Scientist: The target is a bacterial antitoxin Xre/MbcA/ParS-like toxin-binding domain-containing protein, possibly just one domain: MSIALKPNPLSDRSRVLSTAVVEAARRLGLGSTDLNAIIGTSQPSASRLLNGKYFIPEGSKTWELSAHFIRLYRSVSSLVGGNDELARSWLKSGNQAFDNRHPLEVVKRVDGLLHVCEYLDAHRARV

The starting binder is a nanobody: EVQLVESGGRLVRTGGSLRLSCAASGFTSPPGMMGWFRQAPGKEREVVAAIASRIGLNWHADSVKGRFTISRDNAKNTVYLQMNSLKPEDTAVYYCAAGRRQNVDEESIDYWGQGTQVTVSS

Computed backbone of the complex, before any changes:
């Protein structure tokens, strides 16, 4: 018997989260170059993720950022009623609410990702 | 009573221009979102342009981008749609829409205008 630790199998949560990240990225029209910066991974890992050849390890920093990325997608999608064209345009256009920066560029930093999520949720809930 | 009053729809030639206006009254606080939807005969109603200032939304559908410009006069609670380089496929009933929240989806629209007909002839 080997005394070396065998590789742990990927958790169901890892597969579920990874699937959700890929779907959100597709809906938002994001490739590996943008996605890697948002979820804090390498571009090759983001490419493998988008192709189903990599799963985000539960408990990693990438996992935590990915949960916020999914939150971002859900917040934007809710505001636009699932209109992907509008969601993509909003994300990729200069925006006065973020000092004329593109929300896509803002969310590539951890503090920016959290800020945009909190900002949208606060304004989405106002009645 | 909240009212949205649209004006400016008419018959124009291909390549022409129109400006639509929508005056909003009866709001106790300014609307969070104002926008324009259109419905061509036999088609689903679609969003054309929208402003939701608190989330920084000033958006135009790809089919009209570069030709149509939405603007809003917050002091008058009035939204405009400047329509340039009109095409026959722009023929539709145009509806003003307003919502208390920043949401743009049709289910989140609280108030609709009655529509104004725009017809673009060849």
């Amino acid at each position: 018997m080997s005394i070396a630790l065998k590789p742990n199998p990927l958790s169901d949560r890892s597969r579920v989260l990874s699937t959700a990240v890929v779907e959100a990225a597709r809906r938002l029209g994001l490739g590996s170059t943008d996605l890697n910066a948002i979820i804090g991974t390498s571009q090759p890992s983001a490419s493998r993720l988008l192709n189903g050849k990599y799963f985000i390890p539960e408990g990693s920093k990438t996992w935590e950022l990915s949960a916020h990325f999914i939150r971002l997608y859900r917040s934007v999608s809710s505001l636009v009623g699932g209109n992907d064209e509008l969601a993509r345009s909003w994300l990729k256009s200069g925006n006065q609410a973020f000092d004329n920066r593109h929300p896509l560029e803002v969310v590539k930093r951890v503090d920016g990702l959290l800020h945009v999520c909190e900002y949208l949720d606060a304004h989405r809930a106002r009645v | 009573e909240v009212q949205l009053v649209e004006s400016g729809g008419r018959l124009v030639r291909t390549g022409g221009s129109l400006r639509l206006s929508c005056a909003a009254s009866g709001f106790t606080s300014p609307p969070g979102m104002m926008g324009w939807f259109r419905q061509a005969p036999g088609k689903e109603r679609e969003v054309v342009a929208a402003i939701a200032s608190r989330i920084g939304l000033n958006w135009h559908a790809d089919s009209v981008k570069g030709r149509f410009t939405i603007s809003r006069d917050n002091a008058k609670n009035t939204v405009y749609l400047q329509m340039n380089s009109l095409k026959p496929e722009d023929t539709a009933v145009y509806y003003c829409a307003a919502g208390r929240r920043q949401n743009v989806d049709e289910e989140s629209i609280d108030y609709w205008g009655q529509g104004t007909q725009v017809t673009v002839s060849s």

With each chain numbered sequentially, how does it sit?

Colleague: Mainly on two loops. In CDR2, Ile55, Leu57 and Trp59 cover a largely hydrophobic patch that includes target Leu79, Leu86 and Trp90. CDR3 lies alongside, near target Leu79 and Gly81. Every structure and outcome here comes from computation, not measurement.

Scientist: The first step combines G56F, W59H and N103Q. Gly56 grazes target Trp90, Asn95 and Ala97, Trp59 rests on target Glu85 and Leu86, and Asn103 meets target Ser78 and Leu79. How does predicted binding compare with the start?

Colleague: It is predicted to be far worse. No reliable pose emerges, so no single replacement can be blamed.

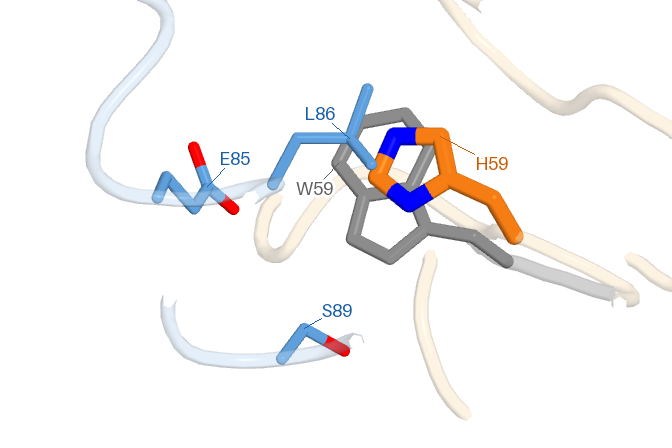
W59H is overlaid on the earlier pose, with the old side chain gray, the new one orange, and target Glu85, Leu86 and Ser89 blue. Dashes in these pictures mark polar contacts in a single prediction; the discussion ignores those that don't recur across predictions.

Scientist: Next come G56N, at that lightly touching glycine, and V104I, where valine contacts target Leu86 and shares a backbone hydrogen bond with Leu79. Tighter, looser or the same?

Colleague: Much looser, by prediction. There is no dependable pose to explain why.

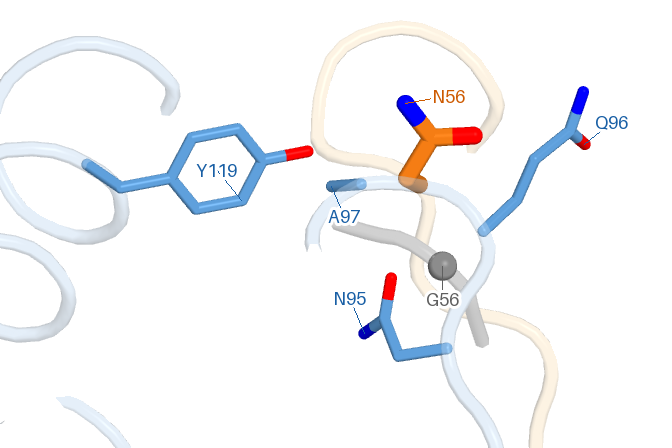
G56N is shown with target Asn95, Gln96, Ala97 and Tyr119.

Scientist: Are R54W, R101Q and D105T together expected to increase affinity? Arg54 meets target Tyr119, His123 and Arg126, Arg101 touches target Val127, and Asp105 touches target Gly81.

Colleague: No, a large decrease is expected. The binder's placement becomes uncertain, leaving the cause open.

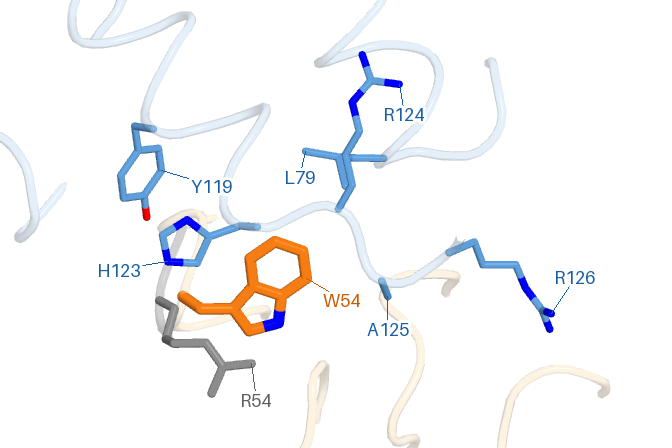
R54W appears near target Tyr119, His123 and Arg126.

Scientist: Suppose G56N and V104I return with A52L, where alanine has no steady target contact. Does this variant bind more tightly than the start?

Colleague: Yes, more tightly in the prediction, and it becomes the best design so far. The pose shifts, Leu52 and Ile104 both press against target Leu86, and Asn56 hydrogen-bonds to target Asn95 and Tyr119. The other two replacements fare badly without A52L, so it makes the difference here, probably because leucine reaches a hydrophobic surface that alanine cannot.

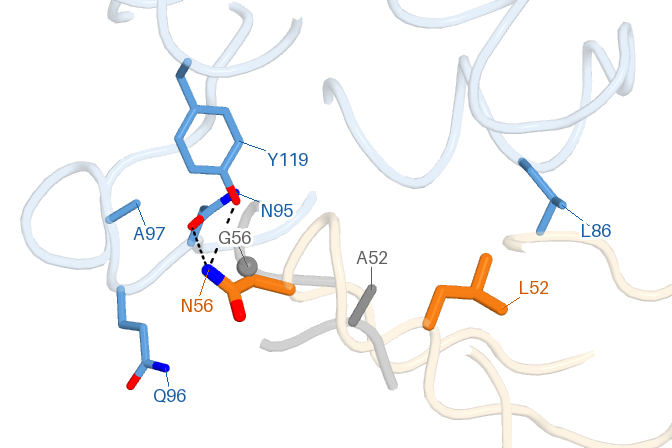
G56N and A52L are shown with target Leu86, Asn95 and Tyr119.

Scientist: Ile55 now lies against target Leu79 and Trp90, its backbone bonding to Trp90 and Asn95. Following I55L, how does binding compare with the best design so far?

Colleague: Predicted binding is comparable, so isoleucine stays. Leucine loses target Leu79 but keeps the Trp90 packing and both backbone bonds, suggesting that either isomer fits.

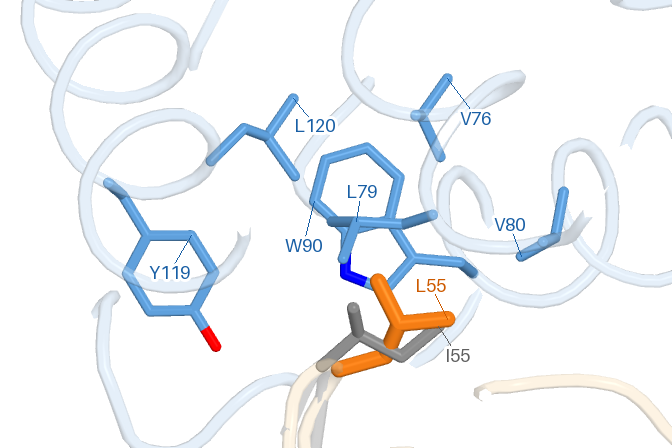
I55L is shown among target Val76, Leu79, Val80 and Trp90.

Scientist: What is the verdict on I55Y, at that same patch, with I104F, where isoleucine touches target Leu86?

Colleague: Far looser binding is predicted, with no trustworthy pose. The aromatic rings may be too bulky, though either could be responsible.

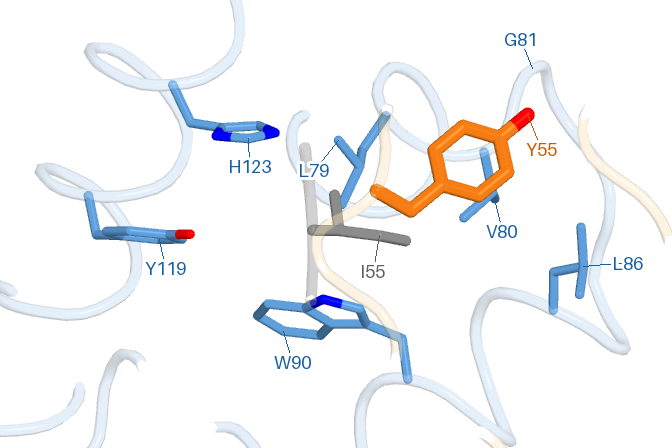
I55Y appears with target Leu79, Leu86 and Trp90.

Scientist: Arg54 hydrogen-bonds to the backbone of target His123 and Arg126. Is R54Q expected to increase affinity?

Colleague: No real change is expected, and arginine stays. Gln54 bonds through its own backbone to target Tyr119 and His123, so the positive charge appears dispensable.

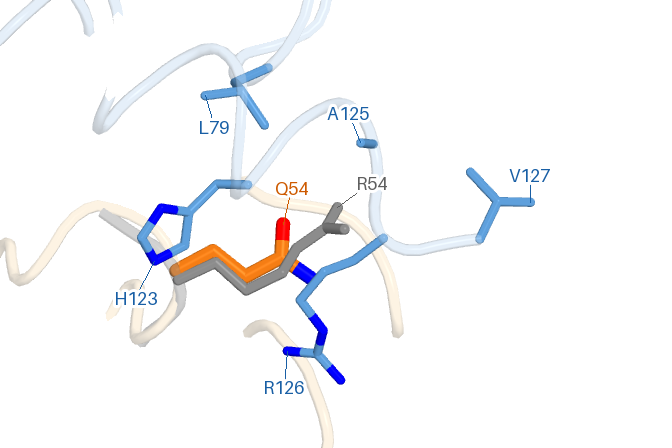
R54Q is shown beside target His123, Ala125 and Arg126.

Scientist: Ile55 covers target Leu79 and Trp90, and Leu57 covers target Ser89 and Trp90. Does a variant with I55T and L57I bind more tightly?

Colleague: No, much less tightly, as modelled, and no convincing pose remains. Threonine offers less hydrophobic surface, while isoleucine branches nearer the backbone than leucine. Either might unsettle the loop.

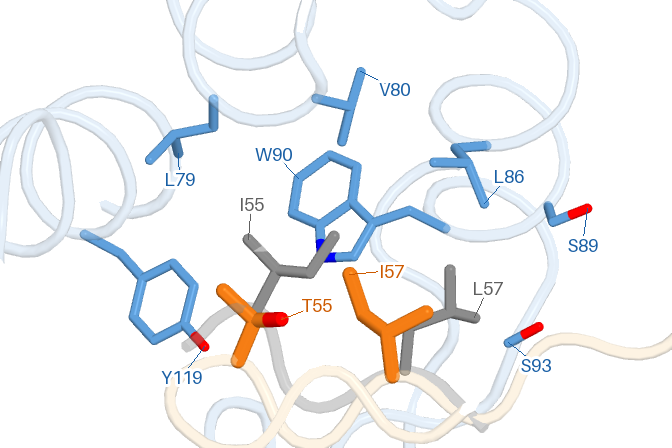
I55T and L57I are overlaid on the earlier pose near target Leu79, Ser89 and Trp90.

Scientist: How does the binder compare following L52Y and I55L? Leu52 rests on target Leu86, and Ile55 on target Leu79 and Trp90.

Colleague: It is predicted to bind far worse and cannot be placed reliably. Since I55L alone is tolerated in this design, tyrosine is the likely problem, perhaps overfilling the space beside target Leu86.

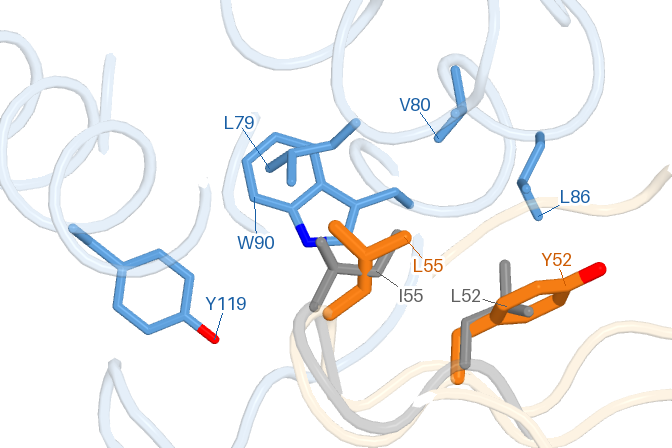
I55L and L52Y appear with target Leu79, Leu86 and Trp90.

Scientist: L57H replaces the leucine lying against target Ser89 and Trp90. Tighter, looser or the same?

Colleague: Tighter, by prediction, and it is carried forward. His57 keeps both packing contacts and adds hydrogen bonds to target Ser89 and the Trp90 backbone. Its ring probably suits this partly polar spot because it can both pack and bond. Elsewhere, Trp59 gains a bond to target Glu85 and Gln102 to the backbone of target Leu79, while bonds to target Arg126 and Tyr119 disappear.

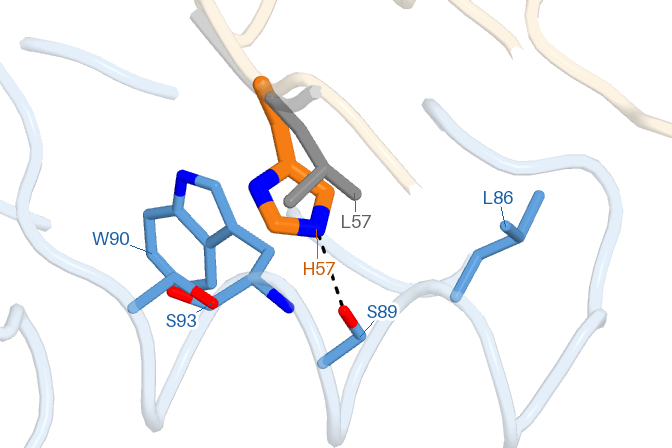
L57H is shown with target Leu86, Ser89, Trp90 and Ser93.

Scientist: Asn56 bonds to target Asn95 through both side chain and backbone, and Ile104 touches target Leu86. Should N56L with I104L increase affinity?

Colleague: No, a decrease is expected. Leu104 still touches target Leu86, but Leu56 keeps only the backbone bond. Bonds from binder Trp59 and Asn103 to target Glu85 and Asn83, respectively, also go. Lost polar contacts plausibly matter, though neither replacement is isolated.

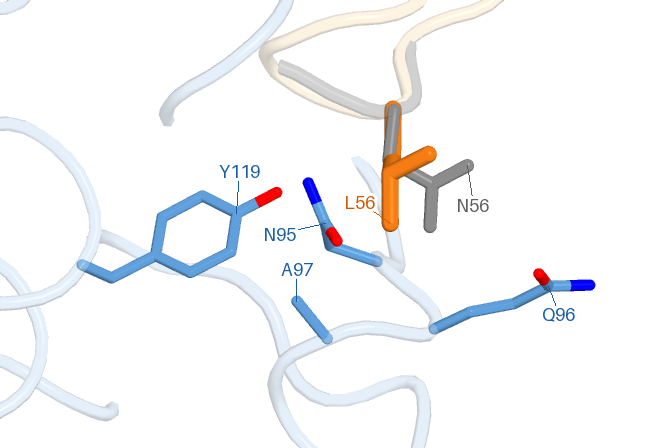
N56L appears beside target Asn95, Gln96, Ala97 and Tyr119.

Scientist: Gln102 hydrogen-bonds to the backbone of target Leu79. Does the Q102L variant bind more tightly than the best design so far?

Colleague: No, less tightly in the prediction. Leu102 nestles against target Leu79, but its side chain cannot hydrogen-bond, and binder Ile55 loses contact with that residue as other contacts rearrange. Even a hydrophobic target residue has a polar backbone, which seems the more useful partner here.

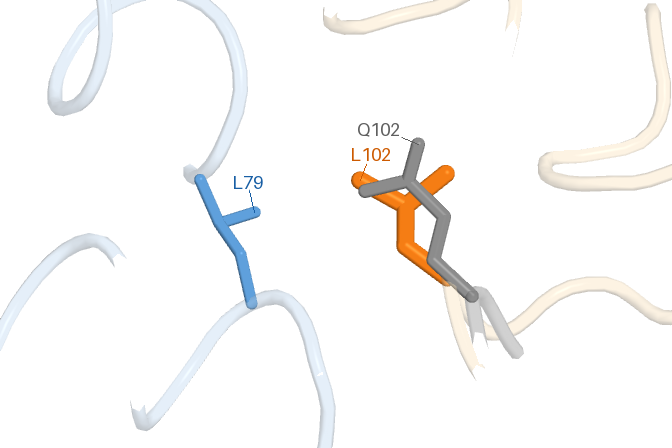
Q102L is shown next to target Leu79.

Scientist: Trp59 covers target Glu85 and Leu86 and hydrogen-bonds to Glu85. How does binding compare after W59A?

Colleague: Predicted binding is far worse. Ala59 only brushes target Leu86 and Ser89, and Asn103 loses its bond to target Asn83. A methyl group presumably cannot replace the broad surface of the indole ring.

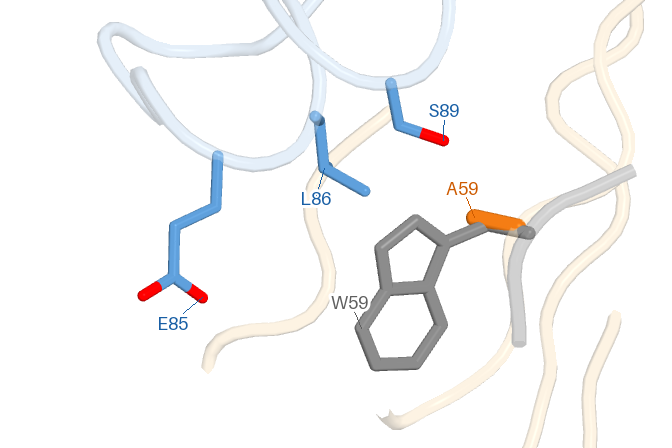
W59A appears with target Glu85, Leu86 and Ser89.

Scientist: This step pairs I55L with R101I. Ile55 still contacts target Leu79, Trp90 and Asn95, while Arg101 now has no steady partner. What is the verdict?

Colleague: Tighter, as computed, and both are kept. Leu55 sits against target Val76 and Trp90 with its backbone bonds intact, and Arg54 reaches target Leu79, although Trp59 loses its bond to target Glu85. Ile101 makes no lasting contact. I55L alone is neutral in an earlier design, so the contacts do not settle which replacement helps.

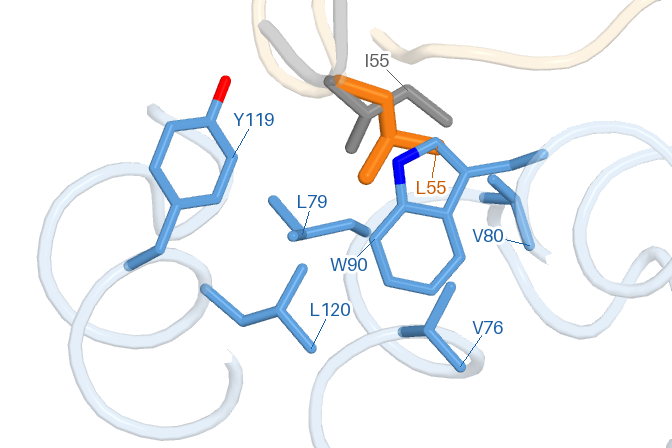
I55L is shown among target Val76, Leu79, Trp90 and Leu120.

Scientist: His57 packs against and bonds to target Ser89 and Trp90. Is H57L expected to increase affinity in this design?

Colleague: No, a large decrease is expected. Leucine retains the packing without the hydrogen bonds, and its binder neighbours loosen, with Leu55 leaving target Val76 and Asn56 losing its backbone bond to target Asn95. Histidine probably helps seat the whole loop.

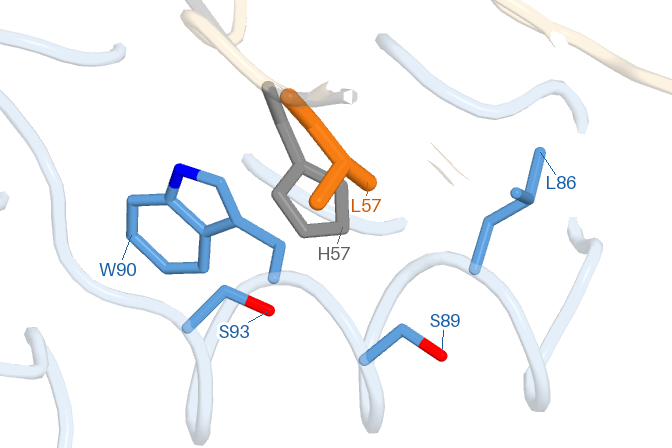
H57L appears with target Leu86, Ser89, Trp90 and Ser93.

Scientist: Take P30D, L55D and W59L. Pro30 in CDR1 has no steady contact, Leu55 lies on target Val76 and Trp90, and Trp59 on target Glu85 and Leu86. Does this variant bind more tightly?

Colleague: No, less tightly, as modelled. It adopts a different pose, with Asp55 against target Gln96, Ala97 and Tyr119, and Leu59 on target Ser89 and Trp90. The cost of burying a charge in the hydrophobic patch may drive the move, but the replacements cannot be separated.

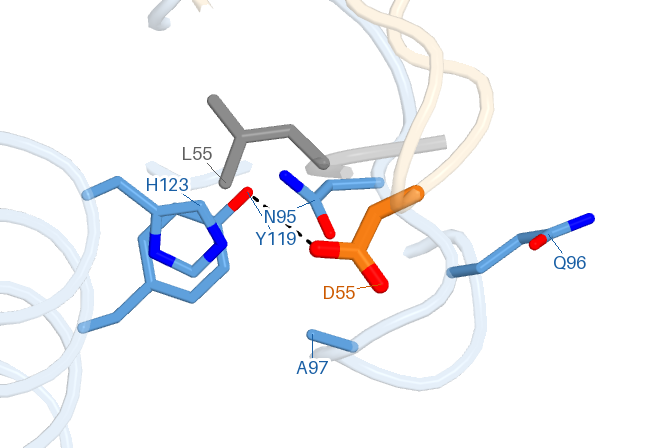
L55D is shown near target Gln96, Ala97 and Tyr119, with the old binder overlaid on the new pose.

Scientist: Arg54 touches target Leu79 and His123, Asn56 bonds to target Asn95, and Trp59 covers target Glu85 and Leu86. Following R54S, N56Q and W59F, how does binding compare?

Colleague: It is predicted to be far worse. Ser54 still meets target His123 and Phe59 still covers target Glu85 and Leu86, but Gln56 scarcely contacts target Asn95. Leu55 also loses target Val76 and its backbone bond to Trp90. The longer amide may fit poorly, though any of the replacements could contribute.

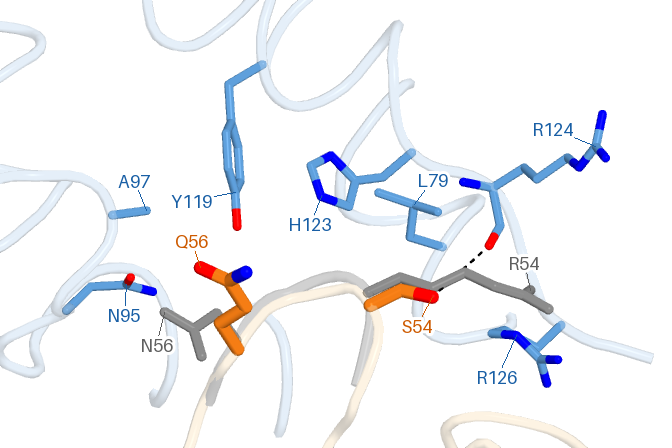
R54S and N56Q appear with target Leu79, Asn95, Tyr119 and His123.

Scientist: Which design is best overall?

Colleague: The one carrying A52L, I55L, G56N, L57H, R101I and V104I. It is predicted to bind far better than the start, with moderate confidence in its interface: EVQLVESGGRLVRTGGSLRLSCAASGFTSPPGMMGWFRQAPGKEREVVAAILSRLNHNWHADSVKGRFTISRDNAKNTVYLQMNSLKPEDTAVYYCAAGRIQNIDEESIDYWGQGTQVTVSS

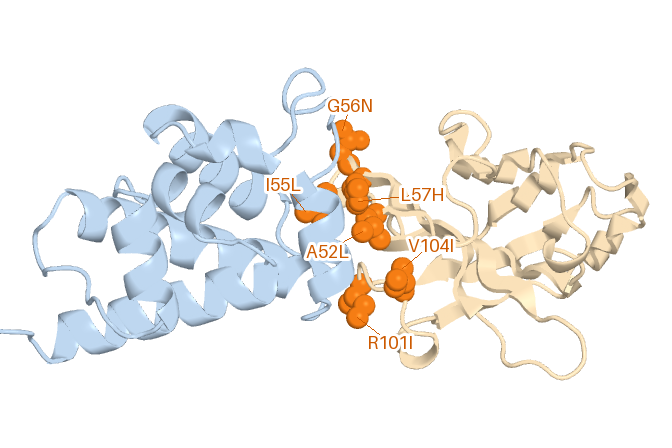
The final complex shows the target in pale blue and the binder in pale orange, with side chains that differ from the start as orange spheres.

Scientist: So what does this target want from a binder?

Colleague: The predictions favor medium-sized aliphatic side chains on its hydrophobic patch: binder Leu52 and Ile104 against target Leu86, and leucine or isoleucine at 55 against target Trp90. They also favor the broad ring of binder Trp59 over target Glu85 and Leu86.

Around that core they favor hydrogen bonds, most clearly from His57 to target Ser89 and the Trp90 backbone. Others run from Asn56 to target Asn95, Gln102 to the backbone of target Leu79, and Asn103 to target Asn83.

They disfavor leucine at binder positions 57 and 102, alanine at 59 and, apparently, tyrosine at 52. Aromatic or polar residues at 55, phenylalanine at 104 and larger or hydrophobic side chains at 56 also look risky, although that evidence comes only from combined replacements.